Replacing Residues in a Nanobody Against a DUF4351 Domain-Containing Protein

Target, a DUF4351 domain-containing protein from Massilia horti: MQDICSLERERNLPYISSFERKGREEGLREGRLKGKQEMLRDLLRRRFGELPPSAEKRLANASLDELTAWSIAVLEAKTLERVFASG

Starting nanobody, numbered sequentially from its first residue: QVQLQESGGGLVQAGGSLRLSCAASGNTGRIELGGWYRQAPGKEREFVAGIYRGHTFFADSVKGRFTISRDNAKNTVYLQMNSLKPEDTAVYYCAALFRGHTPTYWGQGTQVTVSS

Computed backbone of the complex, before any changes:
Amino acid sequence: MQDICSLERERNLPYISSFERKGREEGLREGRLKGKQEMLRDLLRRRFGELPPSAEKRLANASLDELTAWSIAVLEAKTLERVFASG
Amino acid sequence: QVQLQESGGGLVQAGGSLRLSCAASGNTGRIELGGWYRQAPGKEREFVAGIYRGHTFFADSVKGRFTISRDNAKNTVYLQMNSLKPEDTAVYYCAALFRGHTPTYWGQGTQVTVSS
């Protein structure tokens, strides 16, 4: 005796096209960048005080990899410029 | 006075594990950014791992083998070192940035020796 009942079908999940998936990925990446930018800005201010406009510009234009490298440099660097040189 | 005290170093065979602790004492407040650096004989000190709130960072040479965590109640940062290699042999230094403080504070270092 076999059960021929075939249970398939999702139902309530919206279809996500490849276009929508790409848009969602960009939004998540942008959110991670902003989160790391805010984290690093906070660390730099605590370590070095008020940031000059040039440092703010560098933070705003930084890649995720640069932000990560700079965050690991904050403890050891003796100057703000040394942090940015580690990227 | 503010002090960072490392512990947990020692001699271990390749493939083994060690857990380093960095405990803050004195009137310091909470560790905001904690990190570990290491220096092998004849080499420059290098970054190993760091932790800031929920973010962790690792040197490429230790990714996948080391983890970092902290216990805010004990104001302590931990470095779990697994799959140790002879190349990991070094003096390991704890470094921290404390809430409300500007300078980085450093521990005195603890020796880790990995034999083949």

Every structure here was computed, and each effect on binding reported below comes from a calculated interface score, not from an experiment.

1. Step 1 combined three replacements, Leu33 to Met and Gly35 to Met in CDR1 and Gly100 to Arg in CDR3, and predicted binding was essentially unchanged. The binder's Leu33 had rested against the target's Leu43, Val74 and Leu75; Met33 kept Leu43 and Leu75. Met35 gained contact with the target's Ile72 and Leu75, but Arg100 found no lasting partner, and Thr104 lost its hydrogen bond to the target's Arg47. These gains and losses probably offset each other. The starting nanobody remained the working design.

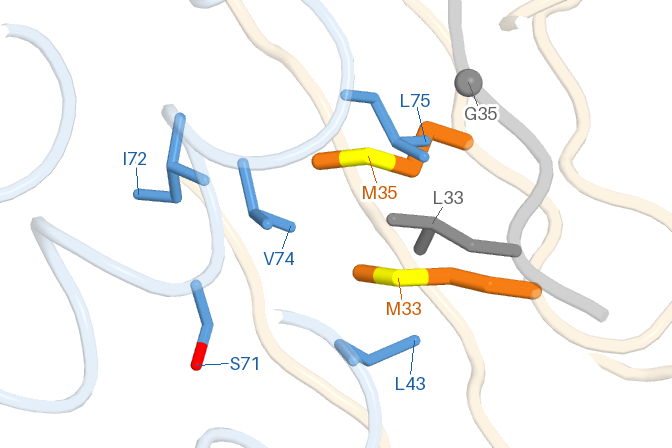
Leu33 to Met and Gly35 to Met, with the old side chains in gray, the new ones in orange and the target's Leu43, Ser71, Ile72, Val74 and Leu75 in blue. Throughout, dashed lines are the polar contacts of just the one model drawn; the description keeps to bonds found in a majority of the models.

2. Step 2 joined Leu33 to Met with two CDR3 replacements, Leu97 to Lys and Thr104 to Asp, and the variant ranked lower than the working design. Leu97 had lain against the target's Arg46 and Arg47, while Thr104 had hydrogen-bonded to Arg47 and to the backbone of Leu75. The model did not place the variant reliably, so its new contacts cannot be read. One likely problem was Lys97, which would bring a positive charge towards two arginines. The working design stayed as it was.

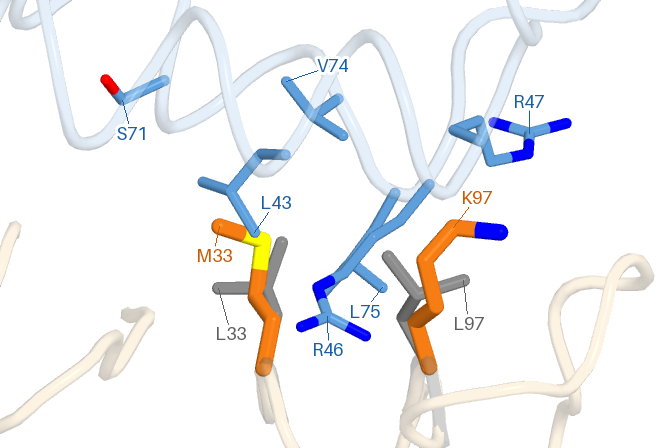
Leu33 to Met and Leu97 to Lys, laid onto the earlier pose, near the target's Leu43, Arg46, Arg47 and Leu75.

3. Step 3 brought together Gly35 to Leu in CDR1 with Tyr52 to Val and Phe57 to Tyr in CDR2; predicted binding was reduced. In the working design, Tyr52 covered the target's Met39 and Leu43, Phe57 lay on Ser71 and Ile72, and Gly35 only brushed Leu75. No dependable placement was obtained for the variant. Val52, smaller and not aromatic, may have covered less of the surface, but the three replacements were not separated. None was kept.

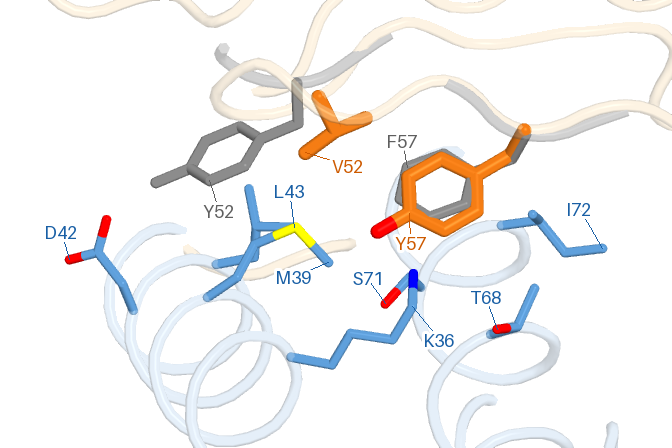
Tyr52 to Val and Phe57 to Tyr, laid onto the earlier pose, near the target's Lys36, Met39, Leu43, Ser71 and Ile72.

4. Step 4 made a single replacement in CDR2, His55 to Ser, which left predicted binding about where it was. His55 had only grazed the target's Lys36 and Met39, and Ser55 grazed Met39 alone. With so little contact at this position, there was probably little to lose. The working design still carried His55.

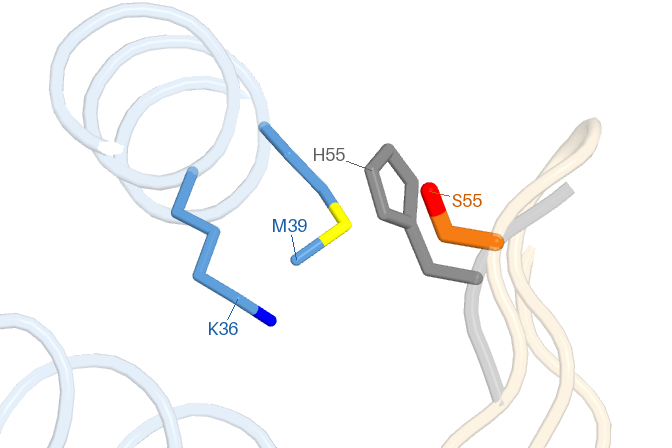
His55 to Ser, near the target's Lys36 and Met39.

5. Step 5 changed Glu32 to Thr and Gly34 to Ser in CDR1 and Tyr52 to Arg in CDR2, and the result ranked lower. Glu32 had formed a salt bridge with the target's Arg46, although it also sat near the like-charged Asp42. Thr32 has no charge with which to keep that bridge, a plausible part of the loss. The variant's position was too uncertain to show what Ser34 and Arg52 did, so the blame cannot be divided. The working design was retained.

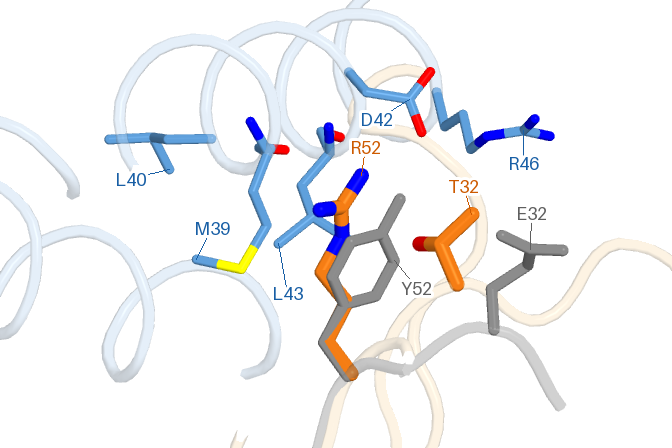
Glu32 to Thr and Tyr52 to Arg, laid onto the earlier pose, near the target's Met39, Asp42, Leu43 and Arg46.

6. Step 6 replaced His101 with Arg in CDR3, with no real change in predicted binding. His101 had made only slight contact with the target's Arg46, and Arg101 settled against nothing on the target. The like charges of Arg101 and Arg46 would not be expected to attract. The working design kept His101.

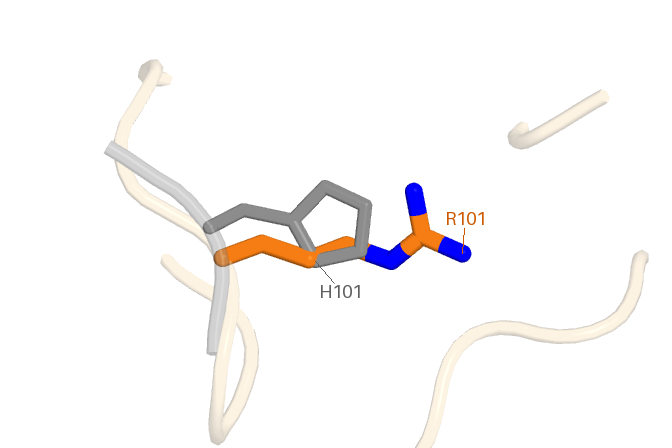
His101 to Arg, with no target residue close enough to be drawn.

7. Step 7 combined Glu32 to Asp in CDR1, Phe57 to Leu in CDR2 and Leu97 to Lys in CDR3, and predicted binding was reduced. Asp32 kept the negative charge on a shorter side chain, and Leu57 stayed greasy but lost the aromatic ring. Lys97 was the sharpest change in character, again placing a positive charge where Leu97 had met the target's Arg46 and Arg47, and it may have contributed most. The modelled placement was not trustworthy enough to confirm this. The working design did not change.

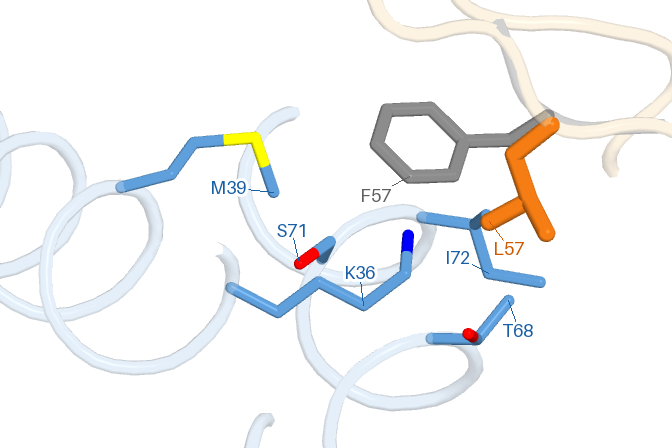
Phe57 to Leu, laid onto the earlier pose, near the target's Lys36, Met39, Thr68, Ser71 and Ile72.

8. Step 8 paired two CDR1 replacements, Leu33 to Val and Gly34 to Ala, with Phe57 to Leu in CDR2, and the variant ranked far higher. Val33 met the target's Ser71, Ile72 and Leu75, Ala34 still only brushed Leu75, and Leu57 lay on Ala69 and Ile72. Elsewhere, Tyr52 reached Ser71, His55 reached Thr68 and Leu97 reached Val74, while Tyr37 lost its hydrogen bond to the backbone of Ile72. The smaller Val33 may have let the binder settle differently, though the three replacements cannot be credited separately. All three entered the working design.

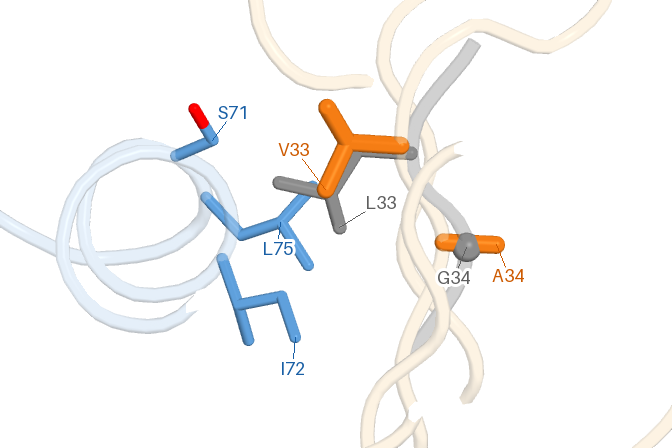
Leu33 to Val and Gly34 to Ala, with the old binder laid onto the new pose, near the target's Ser71, Ile72 and Leu75.

9. Step 9 introduced Gly35 to Leu in CDR1, Ile51 to Gln in CDR2 and Thr104 to Tyr in CDR3, and predicted binding was greatly reduced. Gly35 and Ile51 had made only light contact, with the target's Leu75 and Ile72 respectively. Thr104 had done more, hydrogen-bonding to Arg47 and to the backbone of Leu75. The much larger Tyr104 may not have fitted there, but no reliable pose was available to test the idea. The working design stood.

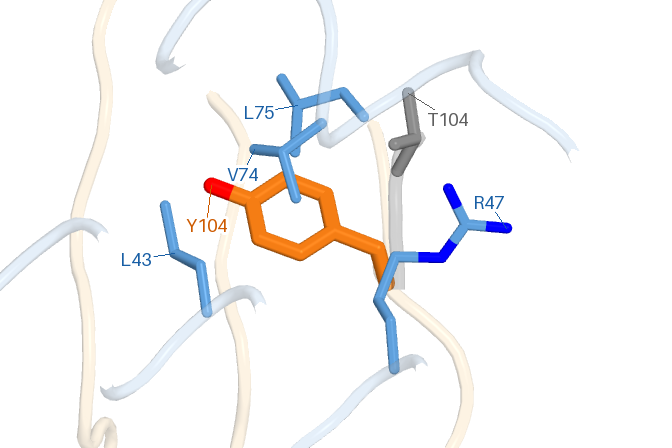
Thr104 to Tyr, near the target's Leu43, Arg47, Val74 and Leu75.

10. Step 10 tested Leu97 to Gln in CDR3 by itself, and the variant ranked far lower. In the working design, Leu97 nestled against three greasy target residues, Leu43, Val74 and Leu75. A polar Gln is probably a poor match for such a patch, and the model could not settle the variant in place. Leu97 was kept.

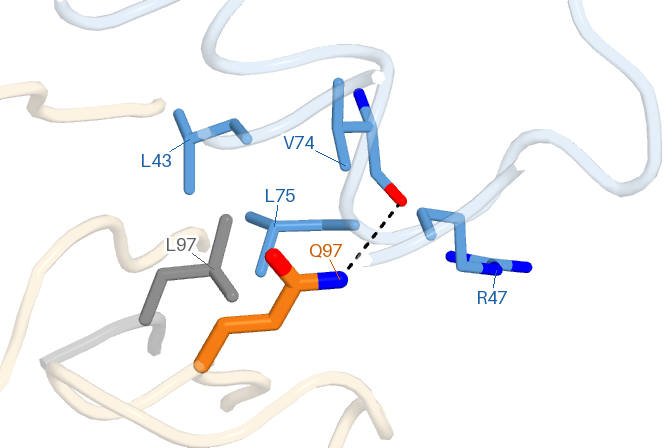
Leu97 to Gln, near the target's Leu43, Arg47, Val74 and Leu75.

11. Step 11 changed Ala34 to Ile in CDR1, again alone, and predicted binding fell by a large margin. Ile34 touched the target's Leu75 as lightly as Ala34 had, so its extra bulk gained nothing there. Meanwhile, the backbone of Thr102 lost its hydrogen bond to Arg47. The larger side chain may have shifted the binder slightly. Ala34 stayed in the working design.

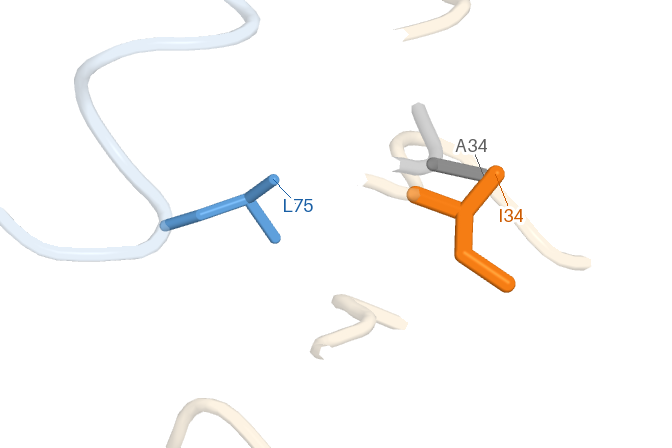
Ala34 to Ile, near the target's Leu75.

12. Step 12 combined Gly50 to Arg and Tyr52 to Trp in CDR2 with Thr104 to Asn in CDR3, and the variant ranked far lower. Gly50 had just touched the target's Ile72, while Tyr52 lay across Lys36, Ser71 and Ile72. A large, charged Arg50 beside greasy Ile72 looks unfavorable, but the unsettled pose leaves the cause open among the three. Nothing was carried forward.

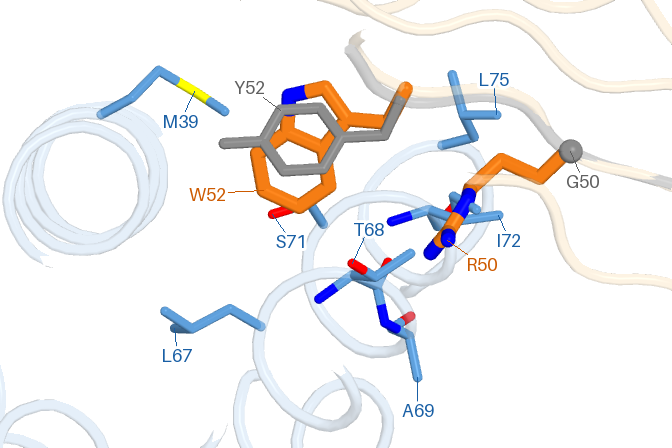
Gly50 to Arg and Tyr52 to Trp, laid onto the earlier pose, near the target's Met39, Leu67, Ser71 and Ile72.

13. Step 13 put together Tyr52 to Gln and Arg53 to Asp in CDR2 and Thr104 to Met in CDR3; predicted binding was much reduced. Arg53 had only skimmed the target's Gly35, Lys36 and Met39, so it had little contact to give up. Met104 lacks the hydroxyl of Thr104, and losing that residue's hydrogen bonds may have hurt. The variant had no well-defined placement, and the replacements were not isolated. The working design was unaltered.

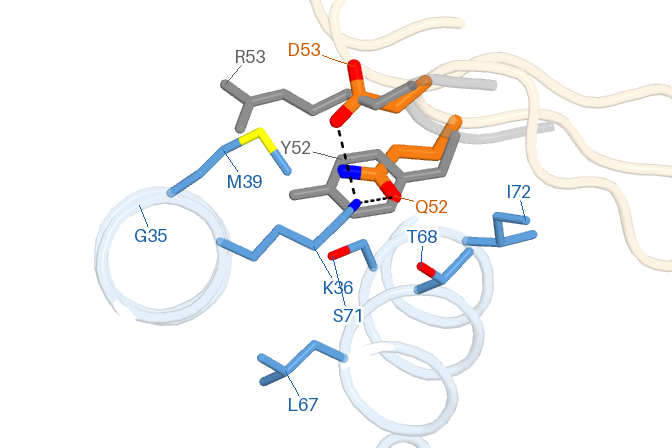
Tyr52 to Gln and Arg53 to Asp, near the target's Gly35, Lys36, Met39, Ser71 and Ile72.

14. Step 14 joined His55 to Phe in CDR2 with Ala96 to Leu and Thr104 to Gln in CDR3, and its predicted binding was far weaker. By now His55 hydrogen-bonded to the target's Lys36 and lay against Thr68, an interaction Phe55 could not copy because its side chain cannot hydrogen-bond in that way. Ala96 had barely met Leu75. With the pose unresolved, the shares of the three remain unknown. The working design was kept.

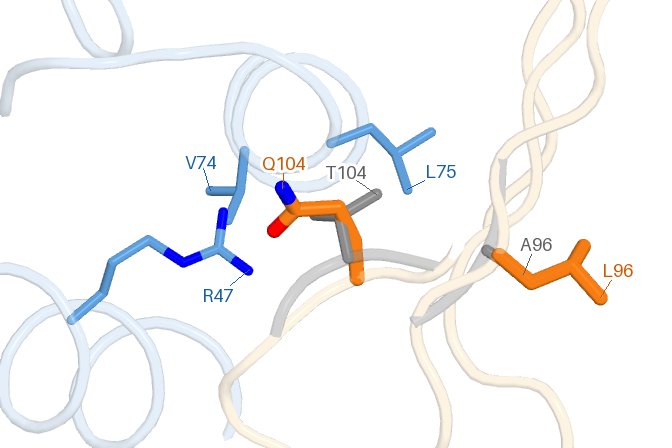
Ala96 to Leu and Thr104 to Gln, laid onto the earlier pose, near the target's Arg47, Val74 and Leu75.

15. Step 15 combined Tyr52 to Phe in CDR2 with Ala95 to Val and Leu97 to Phe in CDR3, and the variant ranked far lower. Ala95 had touched the target's Leu75 only lightly, whereas Leu97 was in close contact with Leu43, Val74 and Leu75. Phe97 is greasy too, so polarity cannot be the fault; its greater size might be. The modelled pose was too doubtful to decide. The working design retained all three original residues.

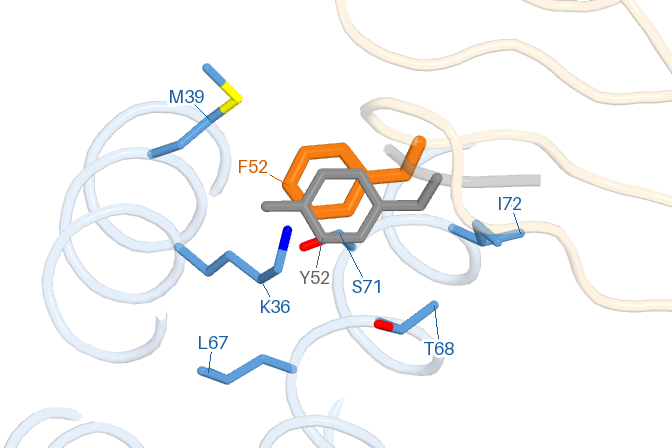
Tyr52 to Phe, near the target's Lys36, Met39, Leu67, Ser71 and Ile72.

16. Step 16 made Tyr52 to Phe in CDR2 on its own, and predicted binding improved. Tyr52 had lain on the target's Lys36, Ser71 and Ile72; Phe52 kept the first two and exchanged Ile72 for Met39. Tyr52's hydroxyl had made no hydrogen bond to the target, so losing it probably cost little while the aromatic ring remained. Phe52 joined the working design.

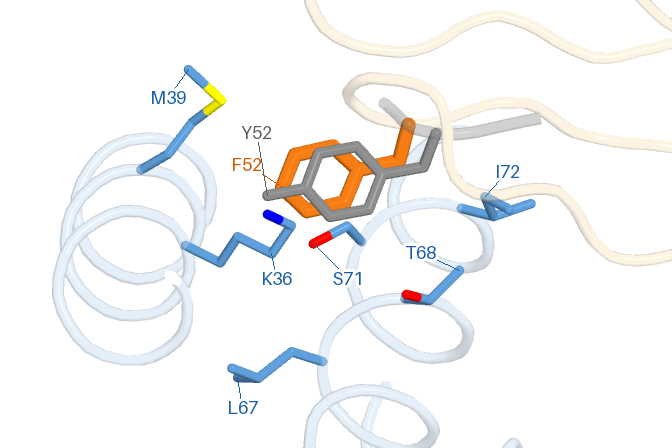
Tyr52 to Phe, near the target's Lys36, Met39, Leu67, Ser71 and Ile72.

17. Step 17 combined Glu32 to Trp in CDR1, His55 to Ser in CDR2 and Thr102 to Ser in CDR3, and the variant ranked far lower. Trp32 could not keep the salt bridge to the target's Arg46, which may have mattered. His55 had bonded to Lys36, and the backbone of Thr102 to Arg47. The model gave no firm placement, so the contacts do not show which replacement was harmful. The working design was unchanged.

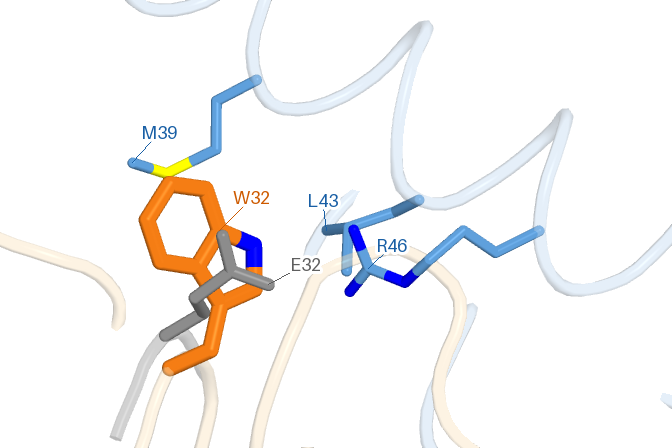
Glu32 to Trp, laid onto the earlier pose, near the target's Met39, Leu43 and Arg46.

18. Step 18 took Glu32 to Trp alone, and predicted binding was about the same. The salt bridge to the target's Arg46 disappeared, but Trp32 lay against Met39. Phe52 moved from Met39 to Ile72, and Leu97 gained Leu43. New greasy contact probably made up for the lost charge pairing. Glu32 remained in the working design.

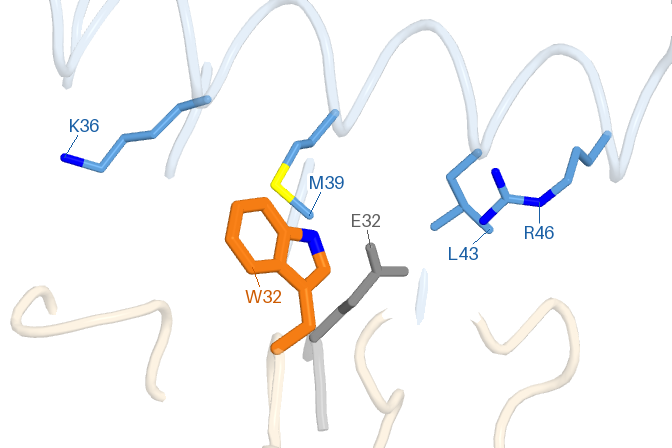
Glu32 to Trp, near the target's Lys36, Met39, Leu43 and Arg46.

19. Step 19 made three replacements in CDR2, Ile51 to Trp, Arg53 to Ser and His55 to Ser, and the variant ranked higher. Arg53 had lain close to the like-charged Lys36 of the target; Ser53 hydrogen-bonded to Lys36 through both its side chain and its backbone, and still touched Met39. Ser55 kept the hydrogen bond to Lys36 and the contact with Thr68, while Trp51 only brushed Ile72. Removing the clash of charges at position 53 may have helped, but the replacements were not tested apart. All three entered the working design.

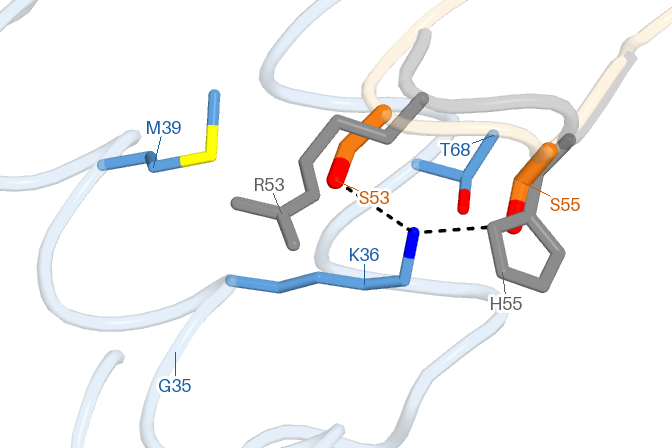
Arg53 to Ser and His55 to Ser, near the target's Gly35, Lys36, Met39 and Thr68.

The design from step 19 was the best overall, and its predicted binding ranked far above that of the starting nanobody: QVQLQESGGGLVQAGGSLRLSCAASGNTGRIEVAGWYRQAPGKEREFVAGWFSGSTLFADSVKGRFTISRDNAKNTVYLQMNSLKPEDTAVYYCAALFRGHTPTYWGQGTQVTVSS

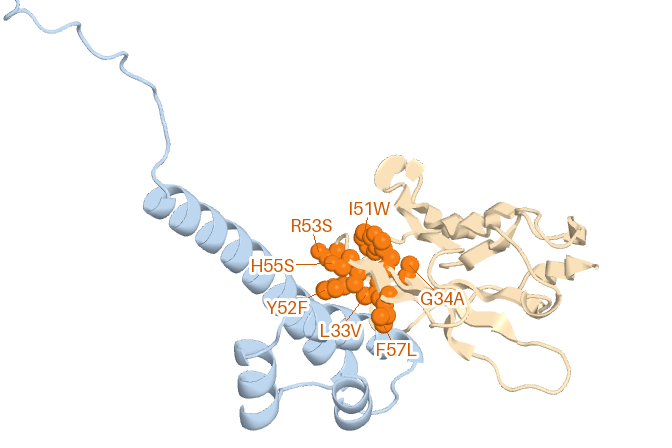
The whole final complex, with the target in pale blue, the binder in pale orange and the side chains that differ from the start as orange spheres.

What this target wants from a binder

The predictions favor a greasy core with polar contacts around it. At position 97, Leu suits the target's Leu43, Val74 and Leu75: Gln alone ranked far lower, and Lys and Phe appeared only in combinations that fell. Position 52 favors an aromatic ring, with Phe preferred to Tyr; Trp, Val, Arg and Gln appeared only in losing combinations. Position 34 favors something small, since Ile alone was costly. Val33 and Leu57 belong to the successful set from step 8, but their separate worth is unknown.

Near the target's Lys36, small polar residues at 53 and 55 look suitable, although Ser55 made no difference when first tried alone. Thr104 is worth keeping for its hydrogen bonds to Arg47 and the backbone of Leu75; every step that replaced it ranked lower, though always alongside other replacements. Glu32 pairs with Arg46, yet Trp served about as well by itself. The framework residues Tyr37, Arg45, Phe47 and Trp106 also meet the target, but none was varied.

What the predictions advise against is polarity against the Leu43, Val74 and Leu75 patch and added bulk at position 34. They also suggest, less firmly, avoiding positive charge facing Lys36, Arg46 or Arg47.